Designing an antibody Fv against an AMP-binding enzyme

The target is an AMP-binding enzyme, with the sequence: MIITSGYRVSPQEVEGAIADHPAVADAAVIGVPDDERGTVPKAFVVTTDEDRQTPELKERIGDRVKDGLAPYEYPRTIEFVDELPKTSTGKVRRQTLRERAGITDS

The starting antibody Fv is: VH: EVQLVESGGGLVQPGGSLRLSCAASGFTVSDYQMHWVRQSPGKGLEWVARIAQRFGITRYADSVKGRFTISADTSKNTAYLQMNSLRAEDTAIYYCSRTRGGGDPALAYWGQGTLVTVSS VL: DIQMTQSPILLSASVGDRVTITCRASQDVDDYLAWYQQRTNGSPRLLIYSASTLQSGVPSRFSGSRSGTDFTLTISSLQPEDIADYYCQQQWSDVYTFGAGTKVEIK

Predicted starting complex, target first:
Amino acid sequence: MIITSGYRVSPQEVEGAIADHPAVADAAVIGVPDDERGTVPKAFVVTTDEDRQTPELKERIGDRVKDGLAPYEYPRTIEFVDELPKTSTGKVRRQTLRERAGITDS
Amino acid sequence: EVQLVESGGGLVQPGGSLRLSCAASGFTVSDYQMHWVRQSPGKGLEWVARIAQRFGITRYADSVKGRFTISADTSKNTAYLQMNSLRAEDTAIYYCSRTRGGGDPALAYWGQGTLVTVSS
Amino acid sequence: DIQMTQSPILLSASVGDRVTITCRASQDVDDYLAWYQQRTNGSPRLLIYSASTLQSGVPSRFSGSRSGTDFTLTISSLQPEDIADYYCQQQWSDVYTFGAGTKVEIK
Repeated sequence: MIITSGYRVSPQEVEGAIADHPAVADAAVIGVPDDERGTVPKAFVVTTDEDRQTPELKERIGDRVKDGLAPYEYPRTIEFVDELPKTSTGKVRRQTLRERAGITDS
Repeated sequence: EVQLVESGGGLVQPGGSLRLSCAASGFTVSDYQMHWVRQSPGKGLEWVARIAQRFGITRYADSVKGRFTISADTSKNTAYLQMNSLRAEDTAIYYCSRTRGGGDPALAYWGQGTLVTVSS
Repeated sequence: DIQMTQSPILLSASVGDRVTITCRASQDVDDYLAWYQQRTNGSPRLLIYSASTLQSGVPSRFSGSRSGTDFTLTISSLQPEDIADYYCQQQWSDVYTFGAGTKVEIK
């Protein structure tokens, strides 16, 4: 659960919207610190075609997702990754993504 | 050309049910957020519900939660509002609307509205 | 829910006047604020989206601006066809709240 500007954001709902895009093979969403809103969503996206990880594709994925979500749910950033860190049962290792984003838990 | 045509309004008794339809043309309903907005006689606009069918997302105003259900059928290119447990305060013109798109949530396209009257 | 406080409720002005309508959001909505016009017996019509961007086909005498949570719709020179009700709408949260509306009339 991500809290942004006092609103609850379901990472699963945002991930589902991102994963609906035909260029997206997999997606994971975590909360990252933000000076204005406390925490904002950040998406890590695995594309179906690794050779086309361009700023333009990032924008198209973002625009597609924005047409389904409320603005407070919009991923503030989208980062392309080659693969998501997963457990042996296929669950995303979210702590690994937090470390990649530079988040140091107390 | 984008067009939205609402239908299904009418007179209904309190506690009754009614289903509104919004027939769409010029676009596919699953590609955009679809909204219902109502306006009571002599009053302002009140947002009622939205659906992003492709993503399985629905949202409702507190005043209608648990009583109204928004849905869409892509094969008929139509959005619906199922209204149950109707009350006198639900009396309004109901507009169907589609967002502008392109990542902007503003409501750029509107139908003509359909009148729902809830009265004994 | 985010409350949208719209003022004035009624605005009487002469043809050619500069007219200003204000909406204040109860919390930050970024630029996710739209303005609509509704003429008598008509459906709403989008005028401004993203706080300040003019919708295609809307006359350039209409403009929108934002200062923090305060949003303004301006008609630079009021025309007779601008007699209508005007609504702001925030589109930031799950529920897309409208302001109460402003009736614009010619005095």

All structures and changes in binding described here are predicted, not measured. Numbering is sequential along each chain; H: and L: mark the antibody's heavy and light chains, and target residues have no prefix.

The first round combines H:I57M in CDR-H2 with H:G103W in CDR-H3, and predicted binding is lower than for the starting design. Originally, H:I57 rests against E13 and the backbone of H:G103 hydrogen-bonds to D67. The variant cannot be placed reliably on the target. Tryptophan may crowd a close backbone approach, but either substitution could be responsible. The starting design remains the template, the best design so far and the basis for the next round.

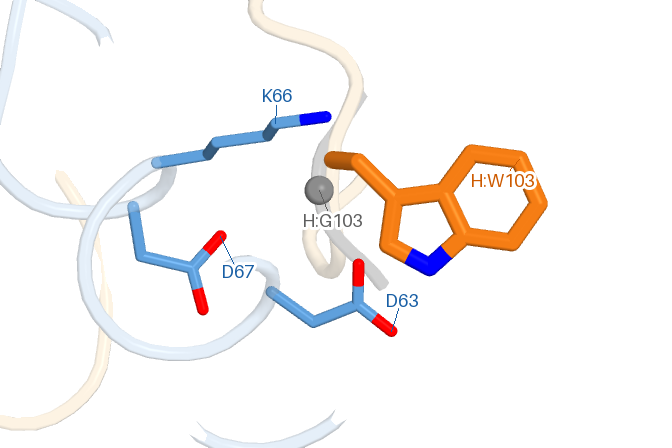
H:G103W near target residues D63, K66 and D67, with the old side chain in gray, the new one in orange and the target in blue. Only one of the repeated predictions is pictured each time, with dashes for its possible hydrogen bonds; the discussion ignores those that don't recur across predictions.

H:Q33R, in CDR-H1, appears to impair predicted binding. The glutamine lies against D67 and G68 at the end of a helix and hydrogen-bonds to the backbone of D67 and L69. With arginine, no dependable pose emerges. Although D67 is acidic, a long, charged side chain may be hard to accommodate here, and the template keeps glutamine.

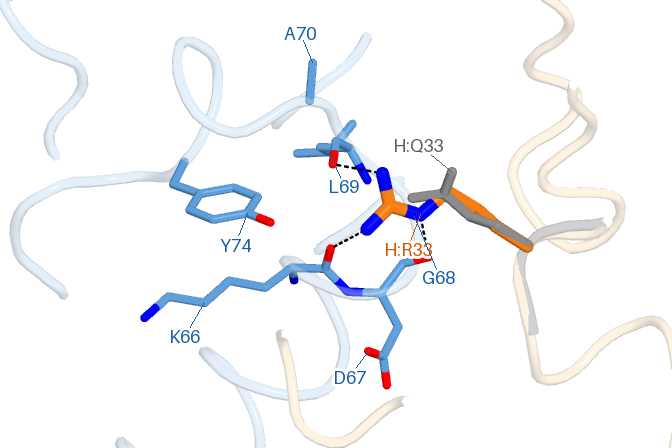
H:Q33R beside target residues K66 to A70 and Y74.

With L:D94P, in CDR-L3, the binder is predicted to bind far more avidly. The aspartate touches and hydrogen-bonds to Y72, but sits near the like charge of E73. Proline gives up the hydrogen bond, removes that charge and nestles against both Y7 and Y72. Elsewhere, L:W92 reaches T4, and L:D28 gains packing and a backbone hydrogen bond with R37. A rigid, nonpolar ring probably suits the two tyrosines and steadies the loop. This variant becomes the template.

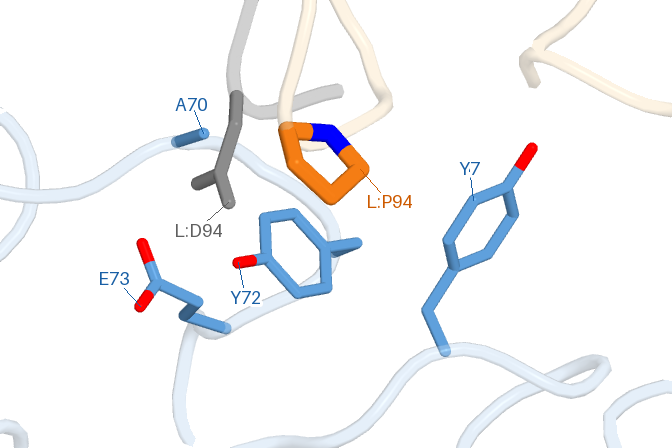
L:D94P with target residues Y7, A70, Y72 and E73.

Predicted binding after H:A52S, in CDR-H2, is on par with that of the template. Serine retains alanine's contact with G68 and adds a hydrogen bond to its backbone, while L:Y96 loses its packing against A70. A new hydrogen bond need not bring a net gain, since a hydroxyl must shed water to form it. The template is unchanged.

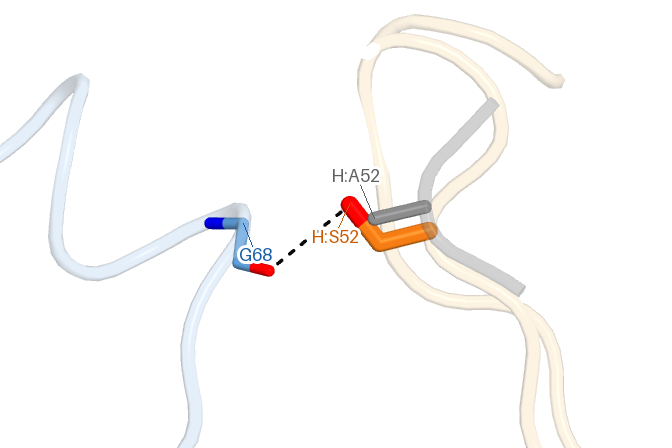
H:A52S beside target residue G68.

H:Q33L has a neutral influence on computed binding. Leucine cannot make glutamine's side-chain hydrogen bonds to the backbone of D67 and L69, and leans on G68 instead. The L:Q27 hydrogen bond to Y7 and the L:Y96 contact with A70 also disappear. Nonpolar packing seems roughly to offset the losses, and the substitution is set aside.

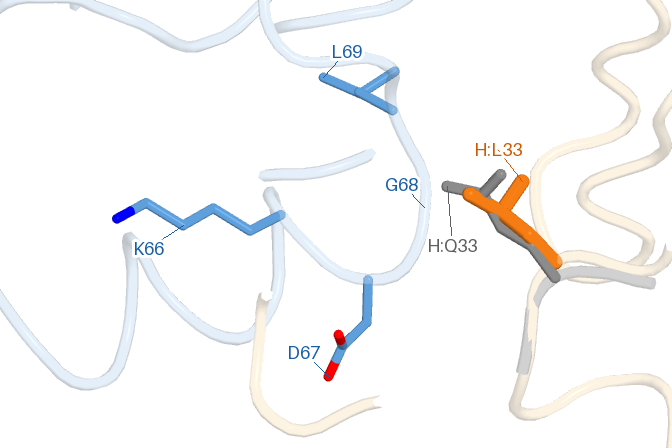
H:Q33L with target residues K66 to L69.

The variant pairing H:G102Y in CDR-H3 with L:V29T in CDR-L1 is predicted to be a far worse binder than the template. Tyrosine preserves the backbone hydrogen bond to D67 but adds no contact. L:V29 only grazes R37, and threonine makes no lasting contact. Nearby, L:D28 loses its packing and backbone hydrogen bond with R37, and L:Q27 its bond to Y7. This suggests a disturbed CDR-L1, though the two substitutions cannot be separated. Neither is kept.

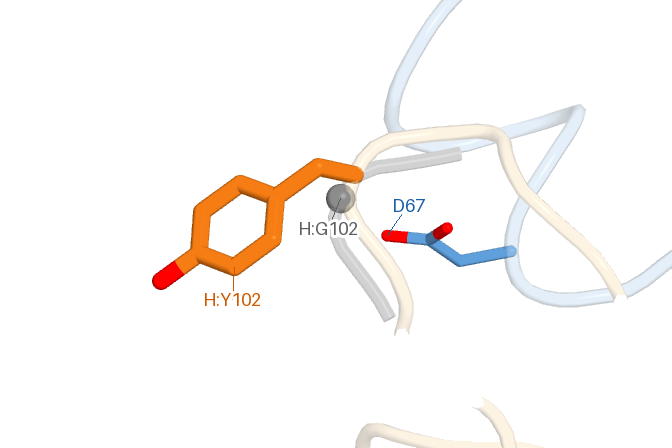
H:G102Y beside target residue D67.

For L:D30E, in CDR-L1, predicted binding is steady. Aspartate forms a salt bridge with R37, and the longer glutamate reaches both R37 and R76. However, L:D28 loses its own salt bridge to R37, and L:Q27 its hydrogen bond to Y7. Polar contacts seem to be traded rather than added, and the template retains aspartate.

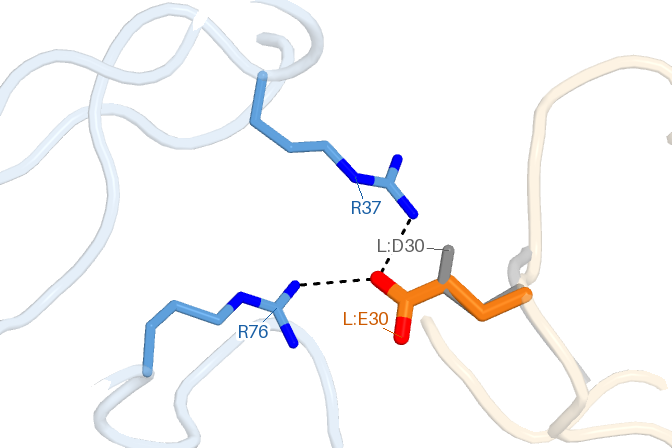
L:D30E with target residues R37 and R76.

H:R50M, in CDR-H2, appears to weaken modelled binding. The arginine only brushes L69, A70, Y72 and E73, and methionine has no consistent contact. L:S93 gains a hydrogen bond to Y7 and contact with Y72, but the H:R54 salt bridge to D20 is lost, as is the packing of L:W92 on T4 and L:P94 on Y7. Arginine may help by supplying positive charge near E73 or by supporting neighboring loops, and it stays.

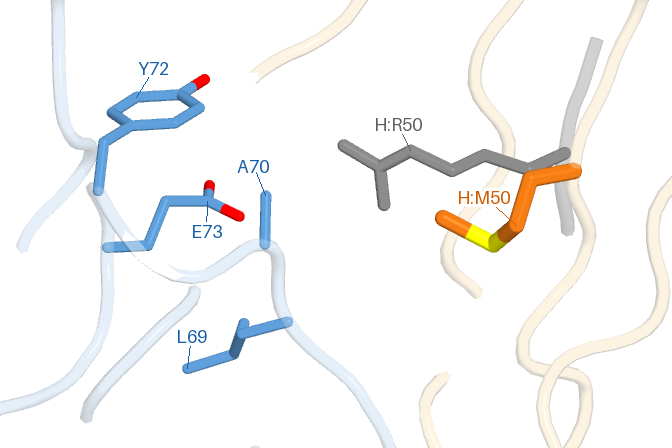
H:R50M near target residues L69, A70, Y72 and E73.

With H:Q33L and H:A52S together, the binder may well bind more avidly, according to the prediction. In place of glutamine's hydrogen bonds, H:L33 packs against D67 and G68 and makes a backbone-to-backbone hydrogen bond with D67. H:S52 touches G68 much as alanine does. Each substitution is neutral alone, so the gain belongs to the pair, perhaps because together they seat the helix end more snugly. Both enter the template.

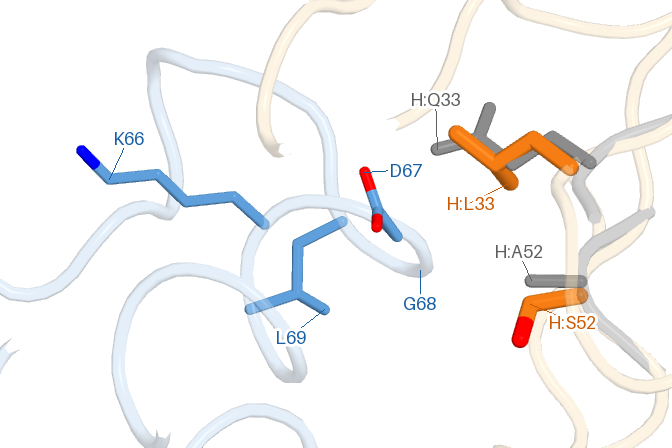
H:Q33L and H:A52S with target residues K66 to L69.

Computed binding after L:D30E, now made on this template, is again about the same. Aspartate pairs with R37 but lies near the acidic E36; glutamate avoids that proximity and bridges R37 and R76. Meanwhile, L:D28 stops packing on R37 and L:Q27 loses its bond to Y7. Either acid seems to serve, and aspartate remains.

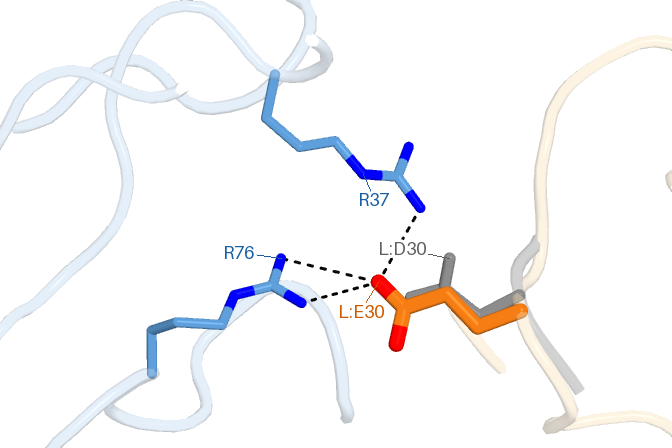
L:D30E near target residues R37 and R76.

L:P94R strongly disfavors predicted binding. Arginine touches and hydrogen-bonds to Y72, but proline's contact with Y7 is gone, and L:W92 no longer reaches T4. Since a positive side chain also fares poorly here, proline's advantage probably involves its shape and rigidity, beyond the removal of a negative charge. The template keeps proline.

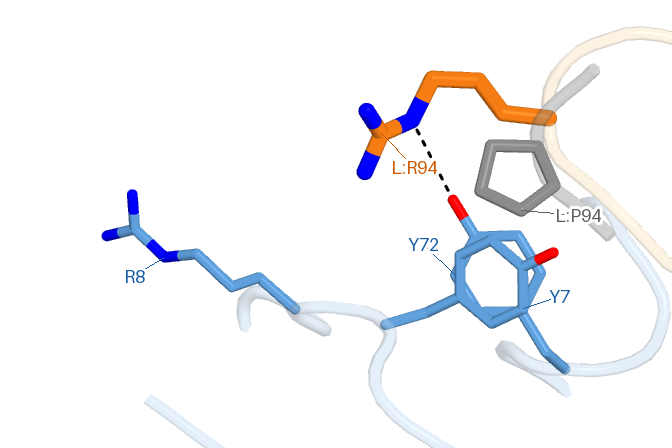
L:P94R with target residues Y7, R8 and Y72.

The L:P94D variant, which restores the starting residue, is predicted to be a far worse binder than the template. Aspartate regains its hydrogen bond to Y72, but leaves Y7 and again lies near E73. H:P105 loses contact with P71, and L:D28 its packing and backbone hydrogen bond with R37. The preference for proline thus persists alongside the heavy-chain changes, and the reversal is discarded.

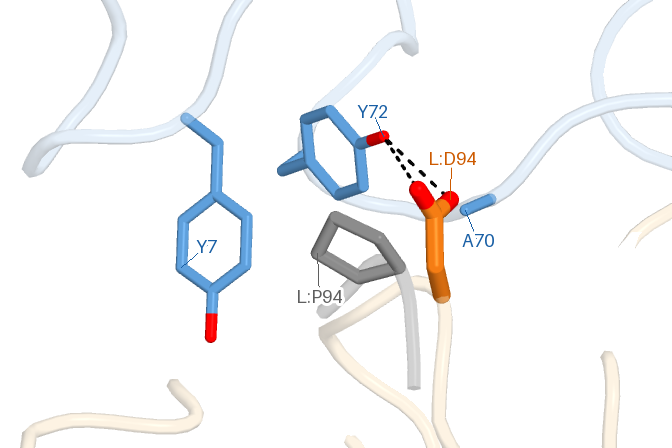
L:P94D with target residues Y7, A70 and Y72.

For H:L33S combined with H:R59K in CDR-H2, predicted binding is much lower. Serine scarcely reaches D67, giving up leucine's packing and backbone hydrogen bond. H:R59 forms salt bridges with E13 and E73 and a hydrogen bond with Y72, whereas lysine only skims E13 and Y72, plausibly because it lacks arginine's broad guanidinium group. H:R50 picks up a salt bridge to E73, while L:Q27 loses its bond to Y7. The cost cannot be divided between the substitutions, and neither is retained.

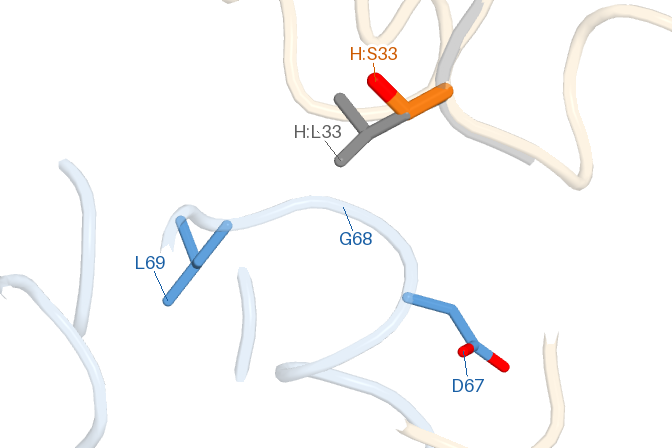
H:L33S beside target residues D67, G68 and L69.

Pairing H:F55S in CDR-H2 with L:P94M appears to impair predicted binding severely. In the template, H:F55 spans two helices, touching A17, D20, V65 and G68, while L:P94 rests on Y7 and Y72. The variant yields no trustworthy pose. Serine is probably too small to replace the aromatic ring, and methionine lacks proline's constraint, so either could contribute. The template stands.

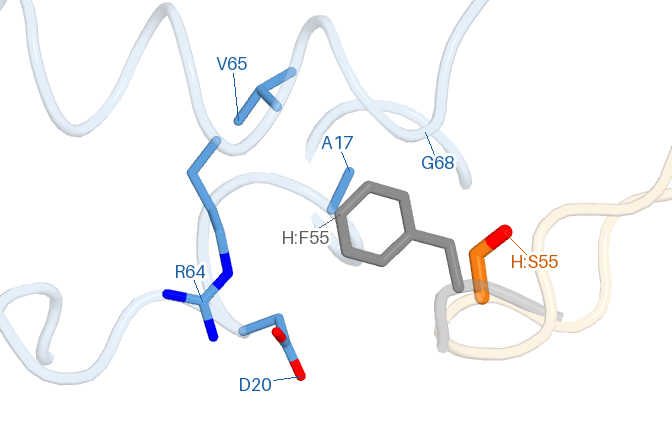
H:F55S, with the variant overlaid on the earlier design's pose, near target residues A17, D20, R64, V65 and G68.

With H:R50M and H:S52F, the binder is expected to bind far less avidly. H:R50 lightly touches A70, Y72 and E73, and H:S52 lies directly against G68; after the changes, the pose is uncertain. H:R50M is already unfavorable alone on an earlier template, and phenylalanine may add crowding where alanine and serine both fit. Both substitutions are dropped.

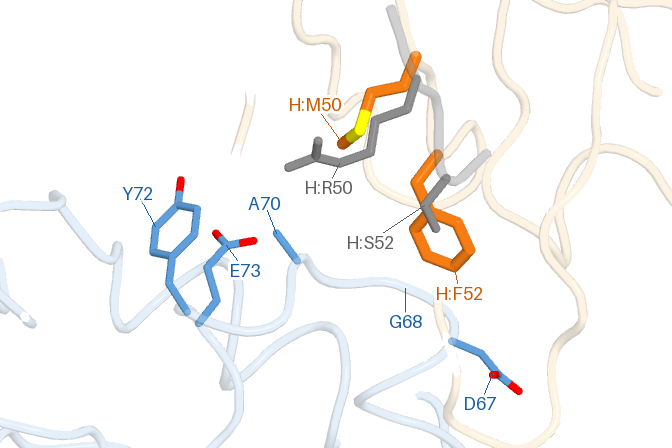
H:S52F and H:R50M with target residues D67, G68, A70, Y72 and E73.

Predicted binding after L:Y96E, in CDR-L3, is better than that of the template. The tyrosine has only marginal contact with A70 and P71, and glutamate has no persistent contact with the target. The contacts do not explain the gain, which may be indirect. The substitution is carried into the template.

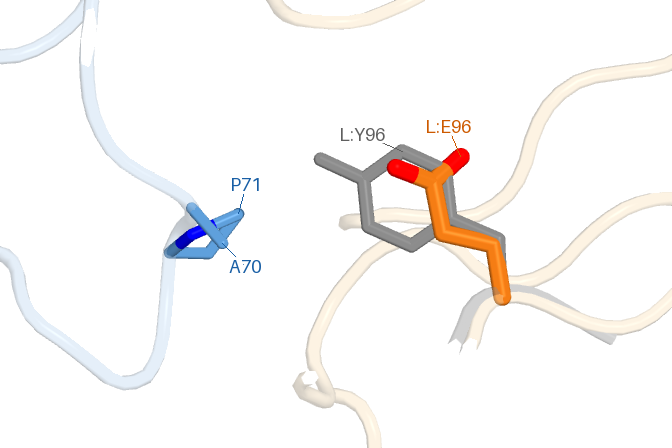
L:Y96E near target residues A70 and P71.

H:F55W disfavors modelled binding. Tryptophan keeps phenylalanine's contacts with A17, D20 and G68 and extends to G16. However, H:L33 stops packing on D67, and H:S52 exchanges its packing on G68 for a hydrogen bond to that residue's backbone. The larger ring may displace its neighbors from the helix end, so touching more of the target brings no benefit. Phenylalanine stays.

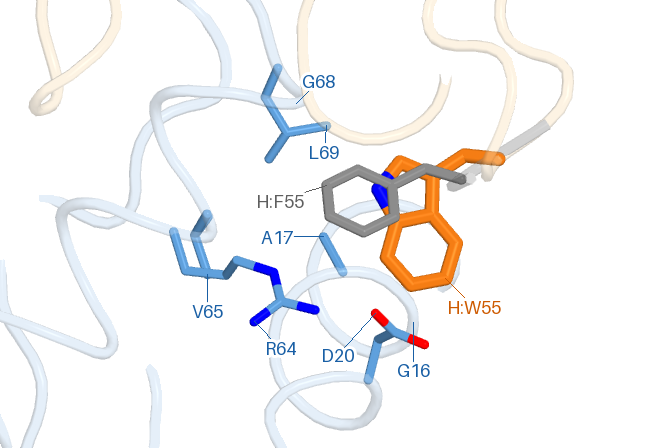
H:F55W with target residues G16, A17, D20, R64, V65, G68 and L69.

The L:Q91F variant, altered in CDR-L3, is predicted to be about as good a binder as the template. Glutamine and phenylalanine both make only glancing contact with P71, so the aromatic ring apparently finds little extra surface to cover. The template keeps glutamine.

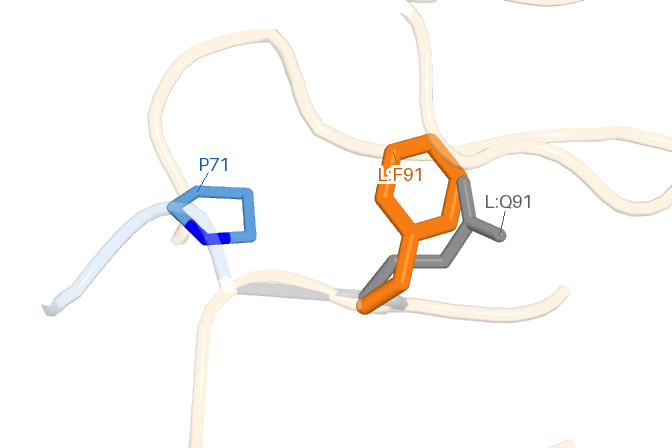
L:Q91F beside target residue P71.

The best design overall carries H:Q33L, H:A52S, L:D94P and L:Y96E. It has a confidently modelled interface and is predicted to bind far better than the starting design. Its sequence is: VH: EVQLVESGGGLVQPGGSLRLSCAASGFTVSDYLMHWVRQSPGKGLEWVARISQRFGITRYADSVKGRFTISADTSKNTAYLQMNSLRAEDTAIYYCSRTRGGGDPALAYWGQGTLVTVSS VL: DIQMTQSPILLSASVGDRVTITCRASQDVDDYLAWYQQRTNGSPRLLIYSASTLQSGVPSRFSGSRSGTDFTLTISSLQPEDIADYYCQQQWSPVETFGAGTKVEIK

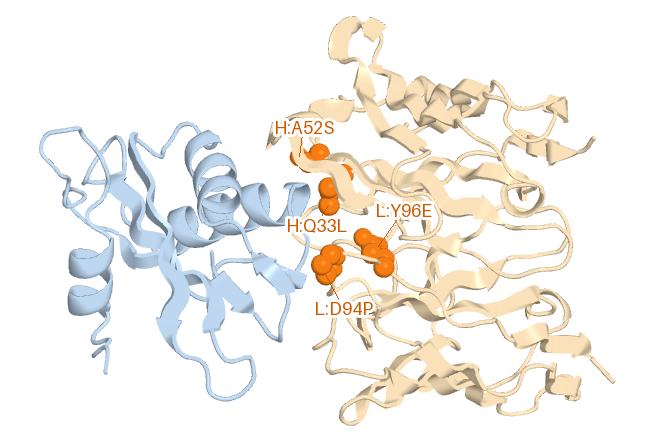
The whole final complex, with the target in pale blue, the binder in pale orange and side chains that differ from the start as orange spheres.

Against this target, the predictions favor a close fit at two patches. At Y7, P71 and Y72, they most clearly favor proline at L:94, beside L:W92, which packs across the patch and hydrogen-bonds to the backbone of Y72. At D67 and G68, they favor leucine at H:33 together with a small serine at H:52, with phenylalanine at H:55 reaching across to A17 and D20. H:G102 and H:G103 supply backbone hydrogen bonds to D67, and bulky replacements, tested only alongside other substitutions, fare poorly.

Around these patches, the favored design offers complementary charges: H:R59 for E13 and E73, H:R54 for D20, and L:D28 and either acid at L:30 for R37. Arginine at H:50 and glutamate at L:96 are preferred despite little direct contact. The predictions argue against aspartate or arginine at L:94, arginine at H:33, methionine at H:50 and tryptophan at H:55. Throughout, an added contact counts for little when it costs the neighboring residues theirs.